The binder covers a broad patch on an aminotransferase class I/II-fold pyridoxal phosphate-dependent enzyme from Providencia. The patch combines isoleucine-rich strands, neighbouring helices and loops carrying lysines and arginines.

Target sequence: MKLAQENDGVILINPDNPSGNFIPYKDLLELINWFKANKKTFIVDESFVDFAENGLDSTLMKEEILNLYSGLIVIKSISKSYGVPGIRLGVIASSNTELISLIKKSIPVWNINSLGEFFFQIIGKYEKVYASACKQIITERNSLFDALSKNKLLTPIKSQANYILCKVSLISSKELIEILCTEYNILAKDCAEKKGFDNQPYIRLAVRDSVDNQHLIDSLLEIESKVK

Starting 83-residue minibinder: MRPSVEDLRDELDDEHPELFEFLELGEREFGIDFAFVVLGEDAAGNAAKLAEIIAEEDRASGPSFPIVSISPFPSRRYPVRRR

A model of the two together, with the target as the first chain:
């Protein structure tokens, strides 16, 4: 790939994993222009963008955006969205047709379409149902965030993904993860040992349906009541 | 050194398989070094902030990008020694 041989590239995950931070569309356009001016490859993974409040309208996976810079590559994993077991589904989009042709020859295990055409063919049949499901995840995320904000063990960070990163107080993240797993059958991700966290006690909590979220909330209240 | 694709898989909880396969292809077929960057929580000026970070690092360390993670943790970066 000629761009990659001549210049270093940058990988951005937006919304971020594990924080759920979201860089708005306007700022992404400024970044694209900067990478274009400096002839550097810009890779954006948008696997969680559909859960951002305006993500369905603010995706970079649009022809007019991809055509701004051939060094822009947008990647999205969508395999669990369709409920078909064992089928791996994802999109790599770029206006660099030579790159797309090379990728198609080299990665046979998942579908690759420029401009996101493949996943819109599948989603087009269920567009209203999918949009409704995304709105429900946003509602559940907001309700869960509010509940987590009231628990003295946790300081949640606002998220535009289907998970919430939380700083743990009063006990270690390792201890809280262990209690959630062994006493409440809740799996959460301990982020303390991830690079850049410097062993600070952070965990990532998934946003699920209302029943699962309520179980998590109730479990955390019980744990809170036992901590002095 | 920069994180391997395997290191990125572990850091991202294996949740980005298409990205990881693309990066493996780039390394195998083209010998490409990619820096991994996560841009921070407040969006205003992110392009200018990124450009400043890269320009400062290029002056200090030579022509390679650093890996920079910009998140709610200002010091969050993947460690990369370029030389």
């Amino acid at each position: 790939m000629k761009l990659a041989q001549e210049n270093d590239g940058v990988i951005l995950i937006n919304p971020d994993n594990p924080s759920g931070n979201f860089i708005p569309y306007k700022d992404l356009l400024e970044l694209i222009n900067w990478f274009k001016a400096n002839k550097k490859t810009f890779i954006v993974d948008e696997s969680f963008v559909d859960f951002a409040e305006n993500g369905l309208d603010s995706t970079l996976m649009k022809e007019e955006i991809l055509n701004l810079y051939s060094g822009l590559i947008v990647i999205k994993s969508i395999s669990k969205s369709y409920g078909v077991p064992g089928i791996r589904l994802g999109v790599i989009a770029s206006s660099n047709t030579e790159l797309i042709s090379l990728i198609k020859k080299s990665i046979p295990v998942w579908n690759i379409n420029s401009l996101g055409e493949f996943f819109f063919q599948i989603i087009g049949k269920y567009e209203k149902v999918y949009a409704s499901a995304c709105k429900q995840i946003i509602t559940e995320r907001n309700s869960l965030f509010d509940a987590l904000s009231k628990n003295k063990l946790l300081t949640p960070i606002k998220s535009q993904a289907n998970y919430i990163l939380c700083k743990v107080s009063l006990i270690s993240s390792k201890e809280l993860i262990e209690i959630l797993c062994t006493e409440y059958n809740i799996l959460a991700k301990d982020c303390a040992e991830k690079k850049g966290f410097d062993n600070q006690p952070y965990i990532r909590l998934a946003v699920r349906d209302s029943v699962d979220n309520q179980h998590l909330i109730d479990s955390l209240l019980e744990i809170e009541s036992k901590v002095k | 050194m920069r994180p391997s694709v395997e290191d990125l898989r572990d850091e991202l909880d294996d949740e980005h398989p298409e990205l990881f396969e693309f990066l493996e292809l780039g390394e195998r077929e083209f010998g490409i070094d990619f820096a991994f960057v996560v841009l921070g929580e407040d969006a205003a000026g992110n392009a200018a902030k990124l450009a400043e970070i890269i320009a400062e690092e290029d002056r200090a360390s030579g022509p390679s990008f650093p890996i920079v993670s910009i998140s709610p943790f200002p010091s969050r970066r993947y460690p990369v020694r370029r030389r």

All structures and binding outcomes here are computed predictions, and none has been measured. Each step changes the binder and is compared with the working design, the best one so far.

## Step 1: Glu11Leu

What does Glu11Leu do to a residue that rests against, and hydrogen bonds with, the target's Lys194 and Lys195? The change is predicted to be tolerated, with no real gain, and is not kept. The pose shifts, leaving leucine against target Pro18 and Lys194. Other binder residues take up contacts with the two lysines, which may compensate.

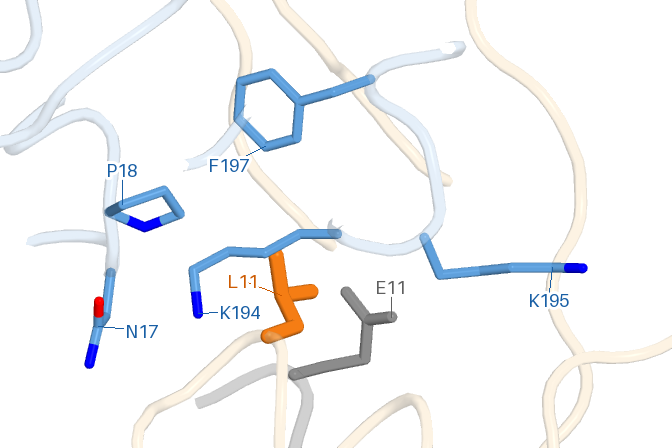
Glu11Leu near target Lys194 and Lys195, with the old side chain gray, the new one orange and target residues blue. Only one of the repeated predictions is pictured each time, with dashes for its possible hydrogen bonds; the description keeps to bonds found in a majority of the models.

## Step 2: Glu18Tyr

Binder Glu18 hydrogen bonds to target Ser77 and the backbone of Gly90, beside Trp110. How does Glu18Tyr fare? It is predicted to be damaging, and no reliable pose emerges. A bulky ring probably cannot reproduce those bonds in the available space.

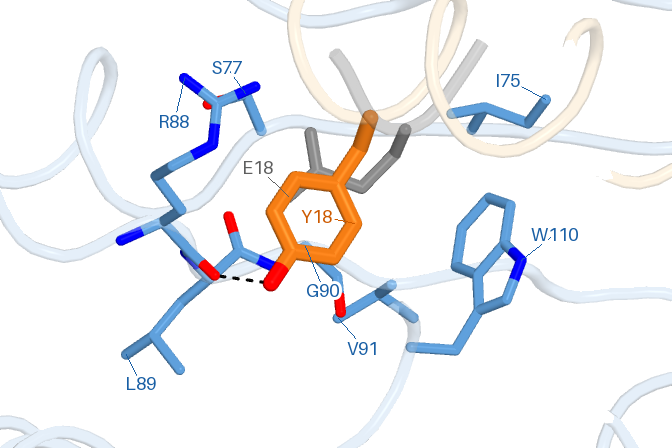
Glu18Tyr with target Ser77, Gly90 and Trp110.

## Step 3: Glu11Asn/Glu15Leu/Phe30Asp/Phe34Ile

Glu11 meets the target's lysines, Glu15 bonds to its Asn17 and Arg204, Phe30 touches its Met1 and Leu102, and Phe34 its Gly9, Ile11 and Ile43. What follows from Glu11Asn/Glu15Leu/Phe30Asp/Phe34Ile? The set is predicted to be damaging, with no dependable placement of the binder. Losing a salt bridge or putting charge against greasy residues could each contribute.

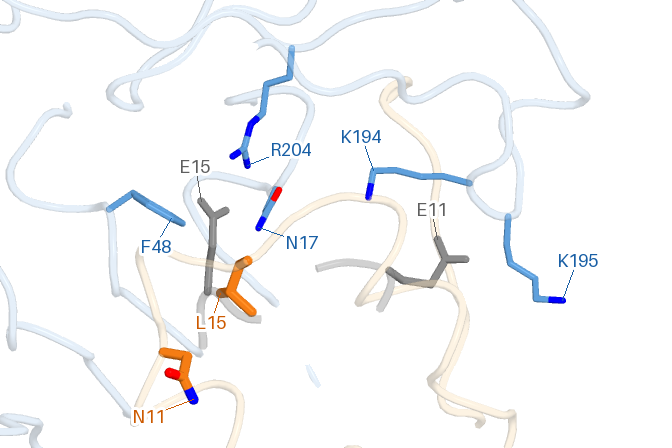
Glu15Leu and Glu11Asn laid onto the earlier pose, near target Asn17, Lys194, Lys195 and Arg204.

## Step 4: Ser69Thr

Does Ser69Thr matter, when this strand serine has no steady target contact? It is predicted to be advantageous and enters the working design. Threonine only grazes target Asp16, but binder Phe65, Ile70 and Pro72 gain contacts with target Ile11, Asp16 and Phe197, respectively. Its branched side chain suits strands and may steady this one.

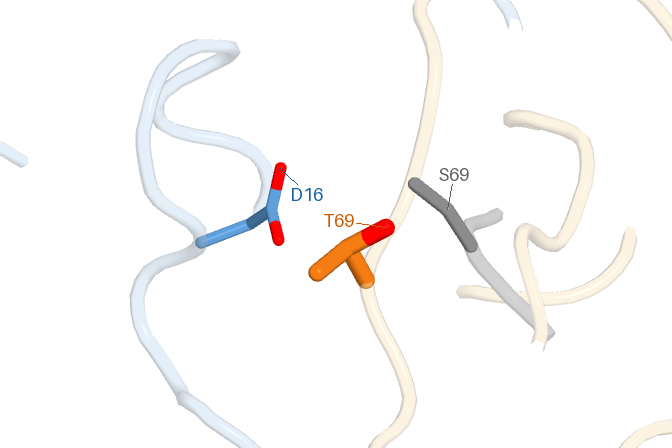
Ser69Thr beside target Asp16, with the old binder laid onto the new pose.

## Step 5: Phe22Gln/Leu25Met/Phe65Tyr/Phe73Leu

Binder Phe22 and Leu25 lie against a cluster of target isoleucines, Phe65 against the strand around Ile11, and Phe73 against Phe197 and Tyr202. What comes of Phe22Gln/Leu25Met/Phe65Tyr/Phe73Leu? The prediction is severely damaging, without a credible pose. Polar glutamine among isoleucines is a plausible culprit, though this step cannot separate the four changes.

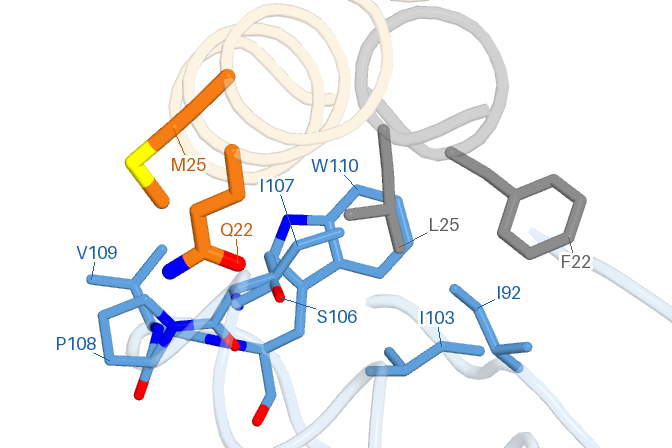
Phe22Gln and Leu25Met laid onto the earlier pose, near target Ile92, Ile103 and Ile107.

## Step 6: Pro66Leu

Binder Pro66 makes a backbone hydrogen bond with target Ile11. How does the strand take Pro66Leu? The change is predicted to be advantageous and is carried forward. Leu66 bonds to the backbones of both Gly9 and Ile11 on the target. Unlike proline, leucine has a backbone NH to donate, which likely improves the pairing between strands.

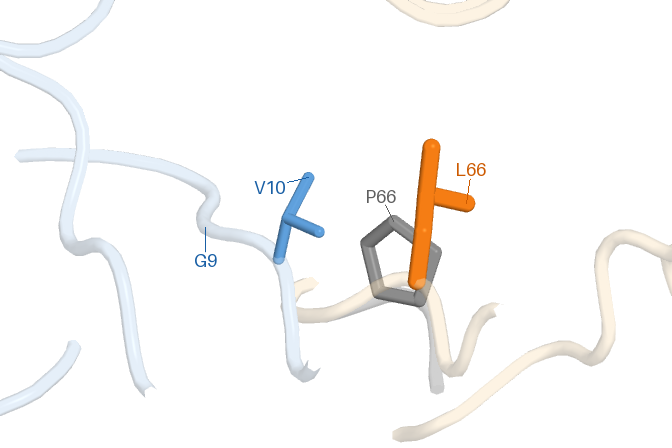
Pro66Leu beside target Gly9 and Val10.

## Step 7: Glu15Asp/Glu21His/Pro63Leu/Phe73Ile

Glu15 now forms salt bridges with target Lys189 and Arg204, Glu21 bonds to target Arg88 and Trp110, Pro63 brushes target Asp8, and Phe73 touches target Phe197, Gln200 and Tyr202. Where does Glu15Asp/Glu21His/Pro63Leu/Phe73Ile lead? Together they are predicted to be damaging. Asp15 keeps Arg204 and trades Lys189 for a salt bridge with target Lys80. His21 loses both bonds and Ile73 loses Gln200, so the cost may be shared.

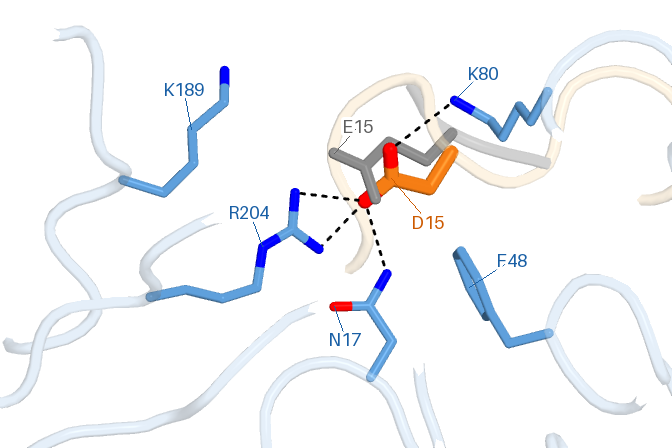
Glu15Asp among target Asn17, Lys80, Lys189 and Arg204.

## Step 8: Asp14Pro

What about Asp14Pro, at a loop position with no lasting target contact? It is predicted to be damaging. Proline gains a backbone hydrogen bond to target Lys80, but binder Glu11 loses target Lys194 and binder Leu12 loses target Ile13. The rigid ring may reshape the loop and displace its neighbours.

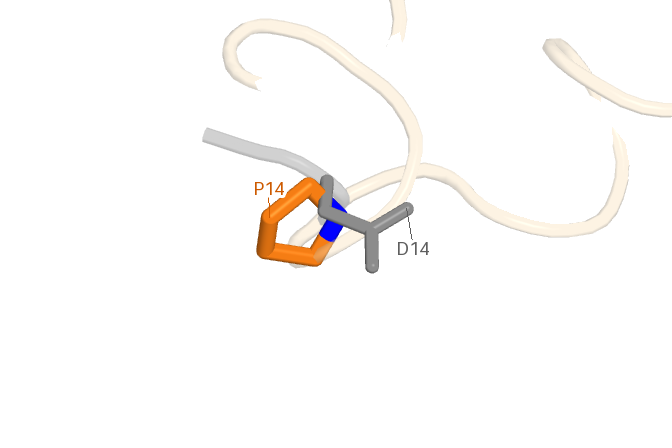
Asp14Pro, with no target residue near enough to be drawn.

## Step 9: Glu15Ser

Besides its salt bridges, binder Glu15 hydrogen bonds to target Asn17 and, through backbone, Lys80. What does Glu15Ser do alone? The prediction calls it damaging. Serine only skims the site, probably being too short for these partners and lacking the charge to pair with Lys189 and Arg204.

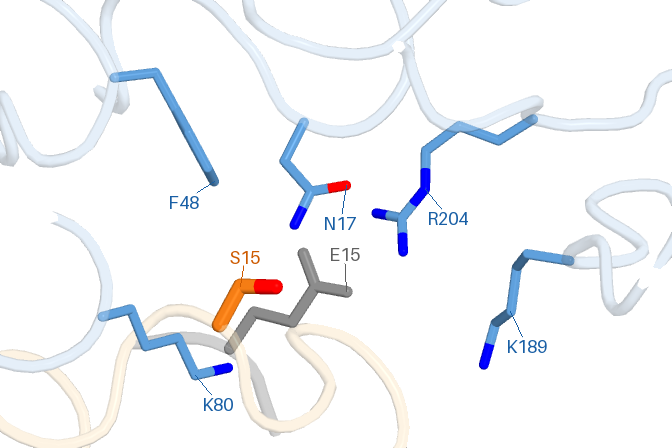
Glu15Ser with target Asn17, Lys189 and Arg204.

## Step 10: Glu15Tyr

And Glu15Tyr, which puts a large ring in place of the same salt-bridging glutamate? This is also predicted to be damaging. Tyrosine lies against target Phe48, Tyr163 and Arg204 but makes none of glutamate's bonds. Although binder Asp13 picks up salt bridges nearby, the added packing seems a poor substitute for an acid here.

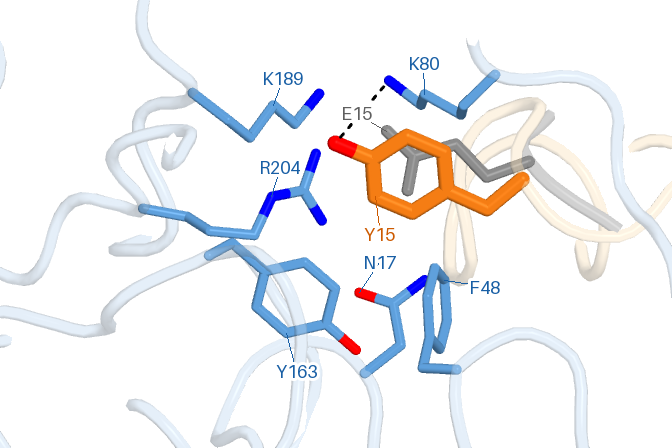
Glu15Tyr with target Phe48, Tyr163 and Arg204.

## Step 11: Ile70Phe

Binder Ile70 touches target Asp16, Ser19 and Asn21, and its backbone bonds to Asp16. What is the effect of Ile70Phe? It is predicted to be advantageous and joins the working design. Phenylalanine keeps the backbone bond and reaches target Leu12 and Ile23, likely covering hydrophobic surface that isoleucine could not.

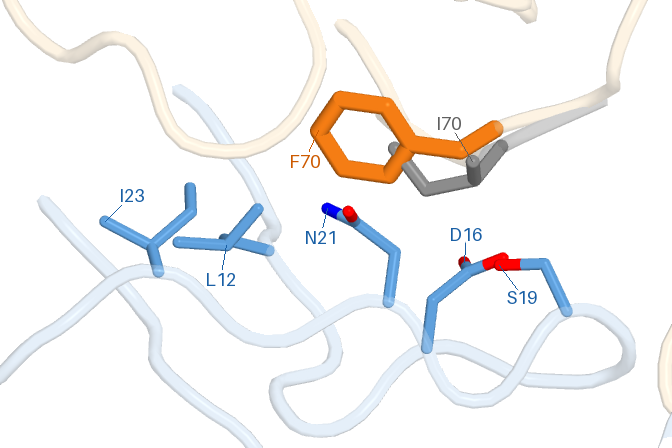
Ile70Phe among target Leu12, Asp16, Asn21 and Ile23.

## Step 12: Glu11Ala/Asp13Glu/Glu15Val/Phe22Tyr

Binder Glu11, Asp13 and Glu15 engage target Lys194, Lys189 and Arg204, while Phe22 sits among target Ile73, Ile75, Ile92 and Ile103. How does Glu11Ala/Asp13Glu/Glu15Val/Phe22Tyr turn out? The combination is predicted to be heavily damaging, and the binder's position becomes uncertain. Removing the acid at 15 and burying a hydroxyl at 22 are both suspects, though neither is isolated.

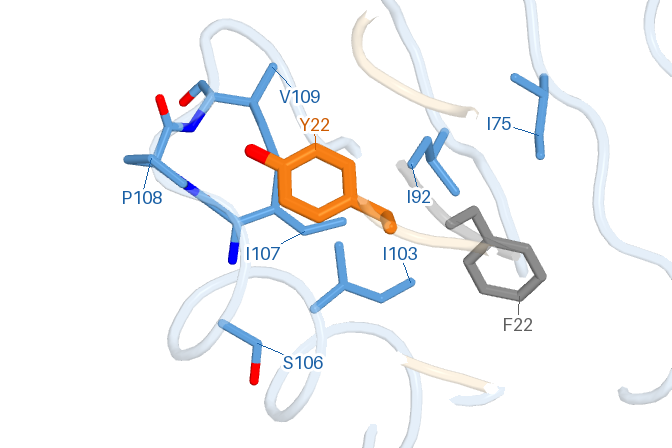
Phe22Tyr laid onto the earlier pose, near target Ile75, Ile92 and Ile103.

## Step 13: Leu23Glu

Binder Leu23 touches only target Ile11, so what happens with Leu23Glu? This single change is predicted to be severely damaging, yielding no trustworthy pose. It probably forces a charge into a hydrophobic spot with no partner to offset it.

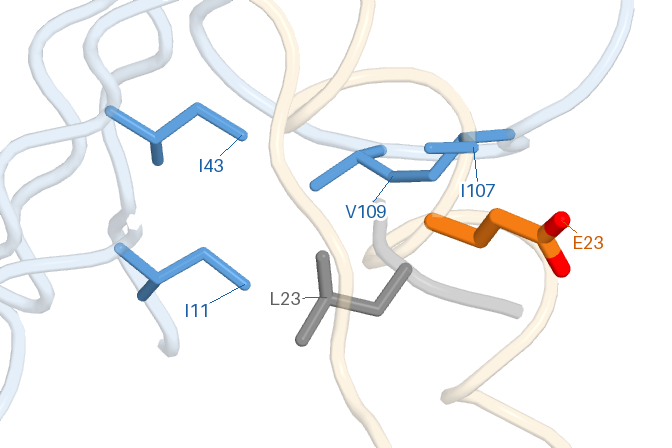
Leu23Glu laid onto the earlier pose, near target Ile11 and Ile43.

## Step 14: Glu41Leu/Lys49Arg/Ala51Ile/Ile54Ala

Binder Glu41 and Lys49 have no consistent target contacts, Ala51 touches target Trp34, and Ile54 touches target Val10, Trp34 and Phe35. What does Glu41Leu/Lys49Arg/Ala51Ile/Ile54Ala bring? The set is predicted to be strongly advantageous, and all four changes are kept.

Leu41 reaches target Asn21 and Ile157, Ile51 adds target Leu31, and Ala54 retains Trp34 and Phe35, while Arg49 still has no steady partner. Binder Leu50 also gains target Val10 and Leu12. Moving bulk from 54 to 51 may seat the helix better, but no single change can claim the credit.

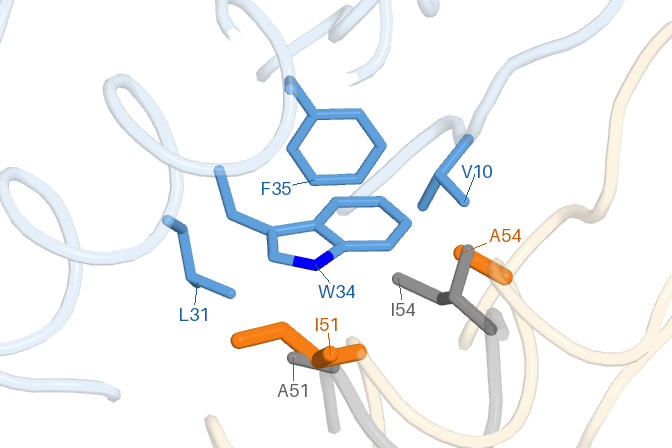
Ile54Ala and Ala51Ile against target Val10, Leu31, Trp34 and Phe35.

## Step 15: Leu23Phe

Binder Leu23 still rests on target Ile11. How does Leu23Phe compare? It is predicted to be damaging. Phenylalanine makes no steady target contact, and binder Glu21 loses its salt bridge to target Arg88. Since both a charge and a larger hydrophobe fare worse here, shape appears to matter along with greasiness.

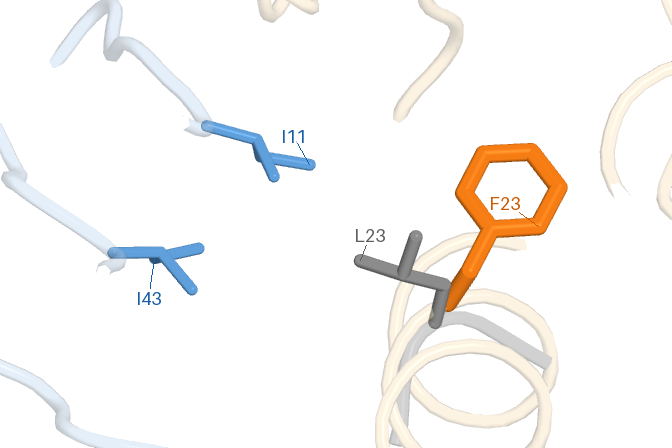
Leu23Phe near target Ile11 and Ile43.

## Step 16: Ala47Asn

What does Ala47Asn do where the binder's helix meets target Asp27 and Leu31? The change is predicted to be damaging. Asparagine adds hydrogen bonds to target Glu30 and the Asp27 backbone, but binder Asn46 loses target Ile23, and binder Leu50 loses target Val10 and Leu12. The larger side chain may prop the helix away.

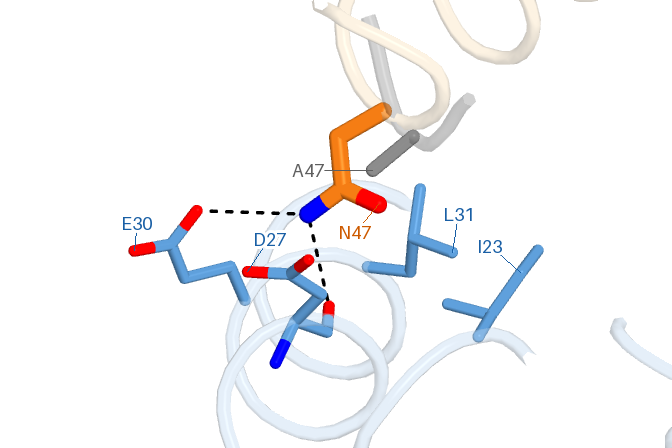
Ala47Asn with target Ile23, Asp27, Glu30 and Leu31.

## What this target wants

The best design comes from step 14 and carries Glu41Leu/Lys49Arg/Ala51Ile/Ile54Ala/Pro66Leu/Ser69Thr/Ile70Phe. It has a confidently modelled interface and is predicted to be far better than the start.

Final sequence: MRPSVEDLRDELDDEHPELFEFLELGEREFGIDFAFVVLGLDAAGNAARLIEIAAEEDRASGPSFLIVTFSPFPSRRYPVRRR

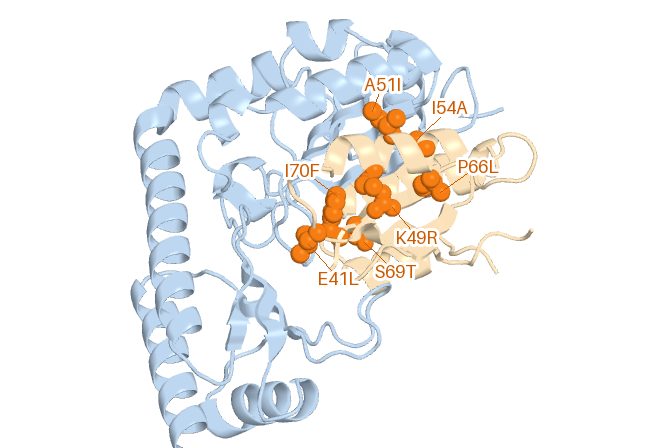
The final complex, with the target pale blue, the binder pale orange and side chains that differ from the start as orange spheres.

The predictions favor hydrophobic side chains over the target's isoleucines: binder Leu23, and probably Phe22 and Phe65, which were changed only in groups. They favor a strand that pairs with target Gly9 and Ile11, with a backbone NH at binder position 66, threonine at 69 and an aromatic ring at 70. Along target Leu31, Trp34 and Phe35, they favor close nonpolar packing from Ala47, Leu50, Ile51 and Ala54, with Leu41 reaching target Ile157.

On the polar side, they favor binder Glu15 facing target Asn17 and Arg204, and Glu18 bonding to target Ser77. Position 11 is more forgiving and accepts leucine. The changes to avoid are proline at 14, loss of the acid at 15, tyrosine at 18, charge or a ring at 23, and asparagine at 47, where new hydrogen bonds come at the expense of nearby packing.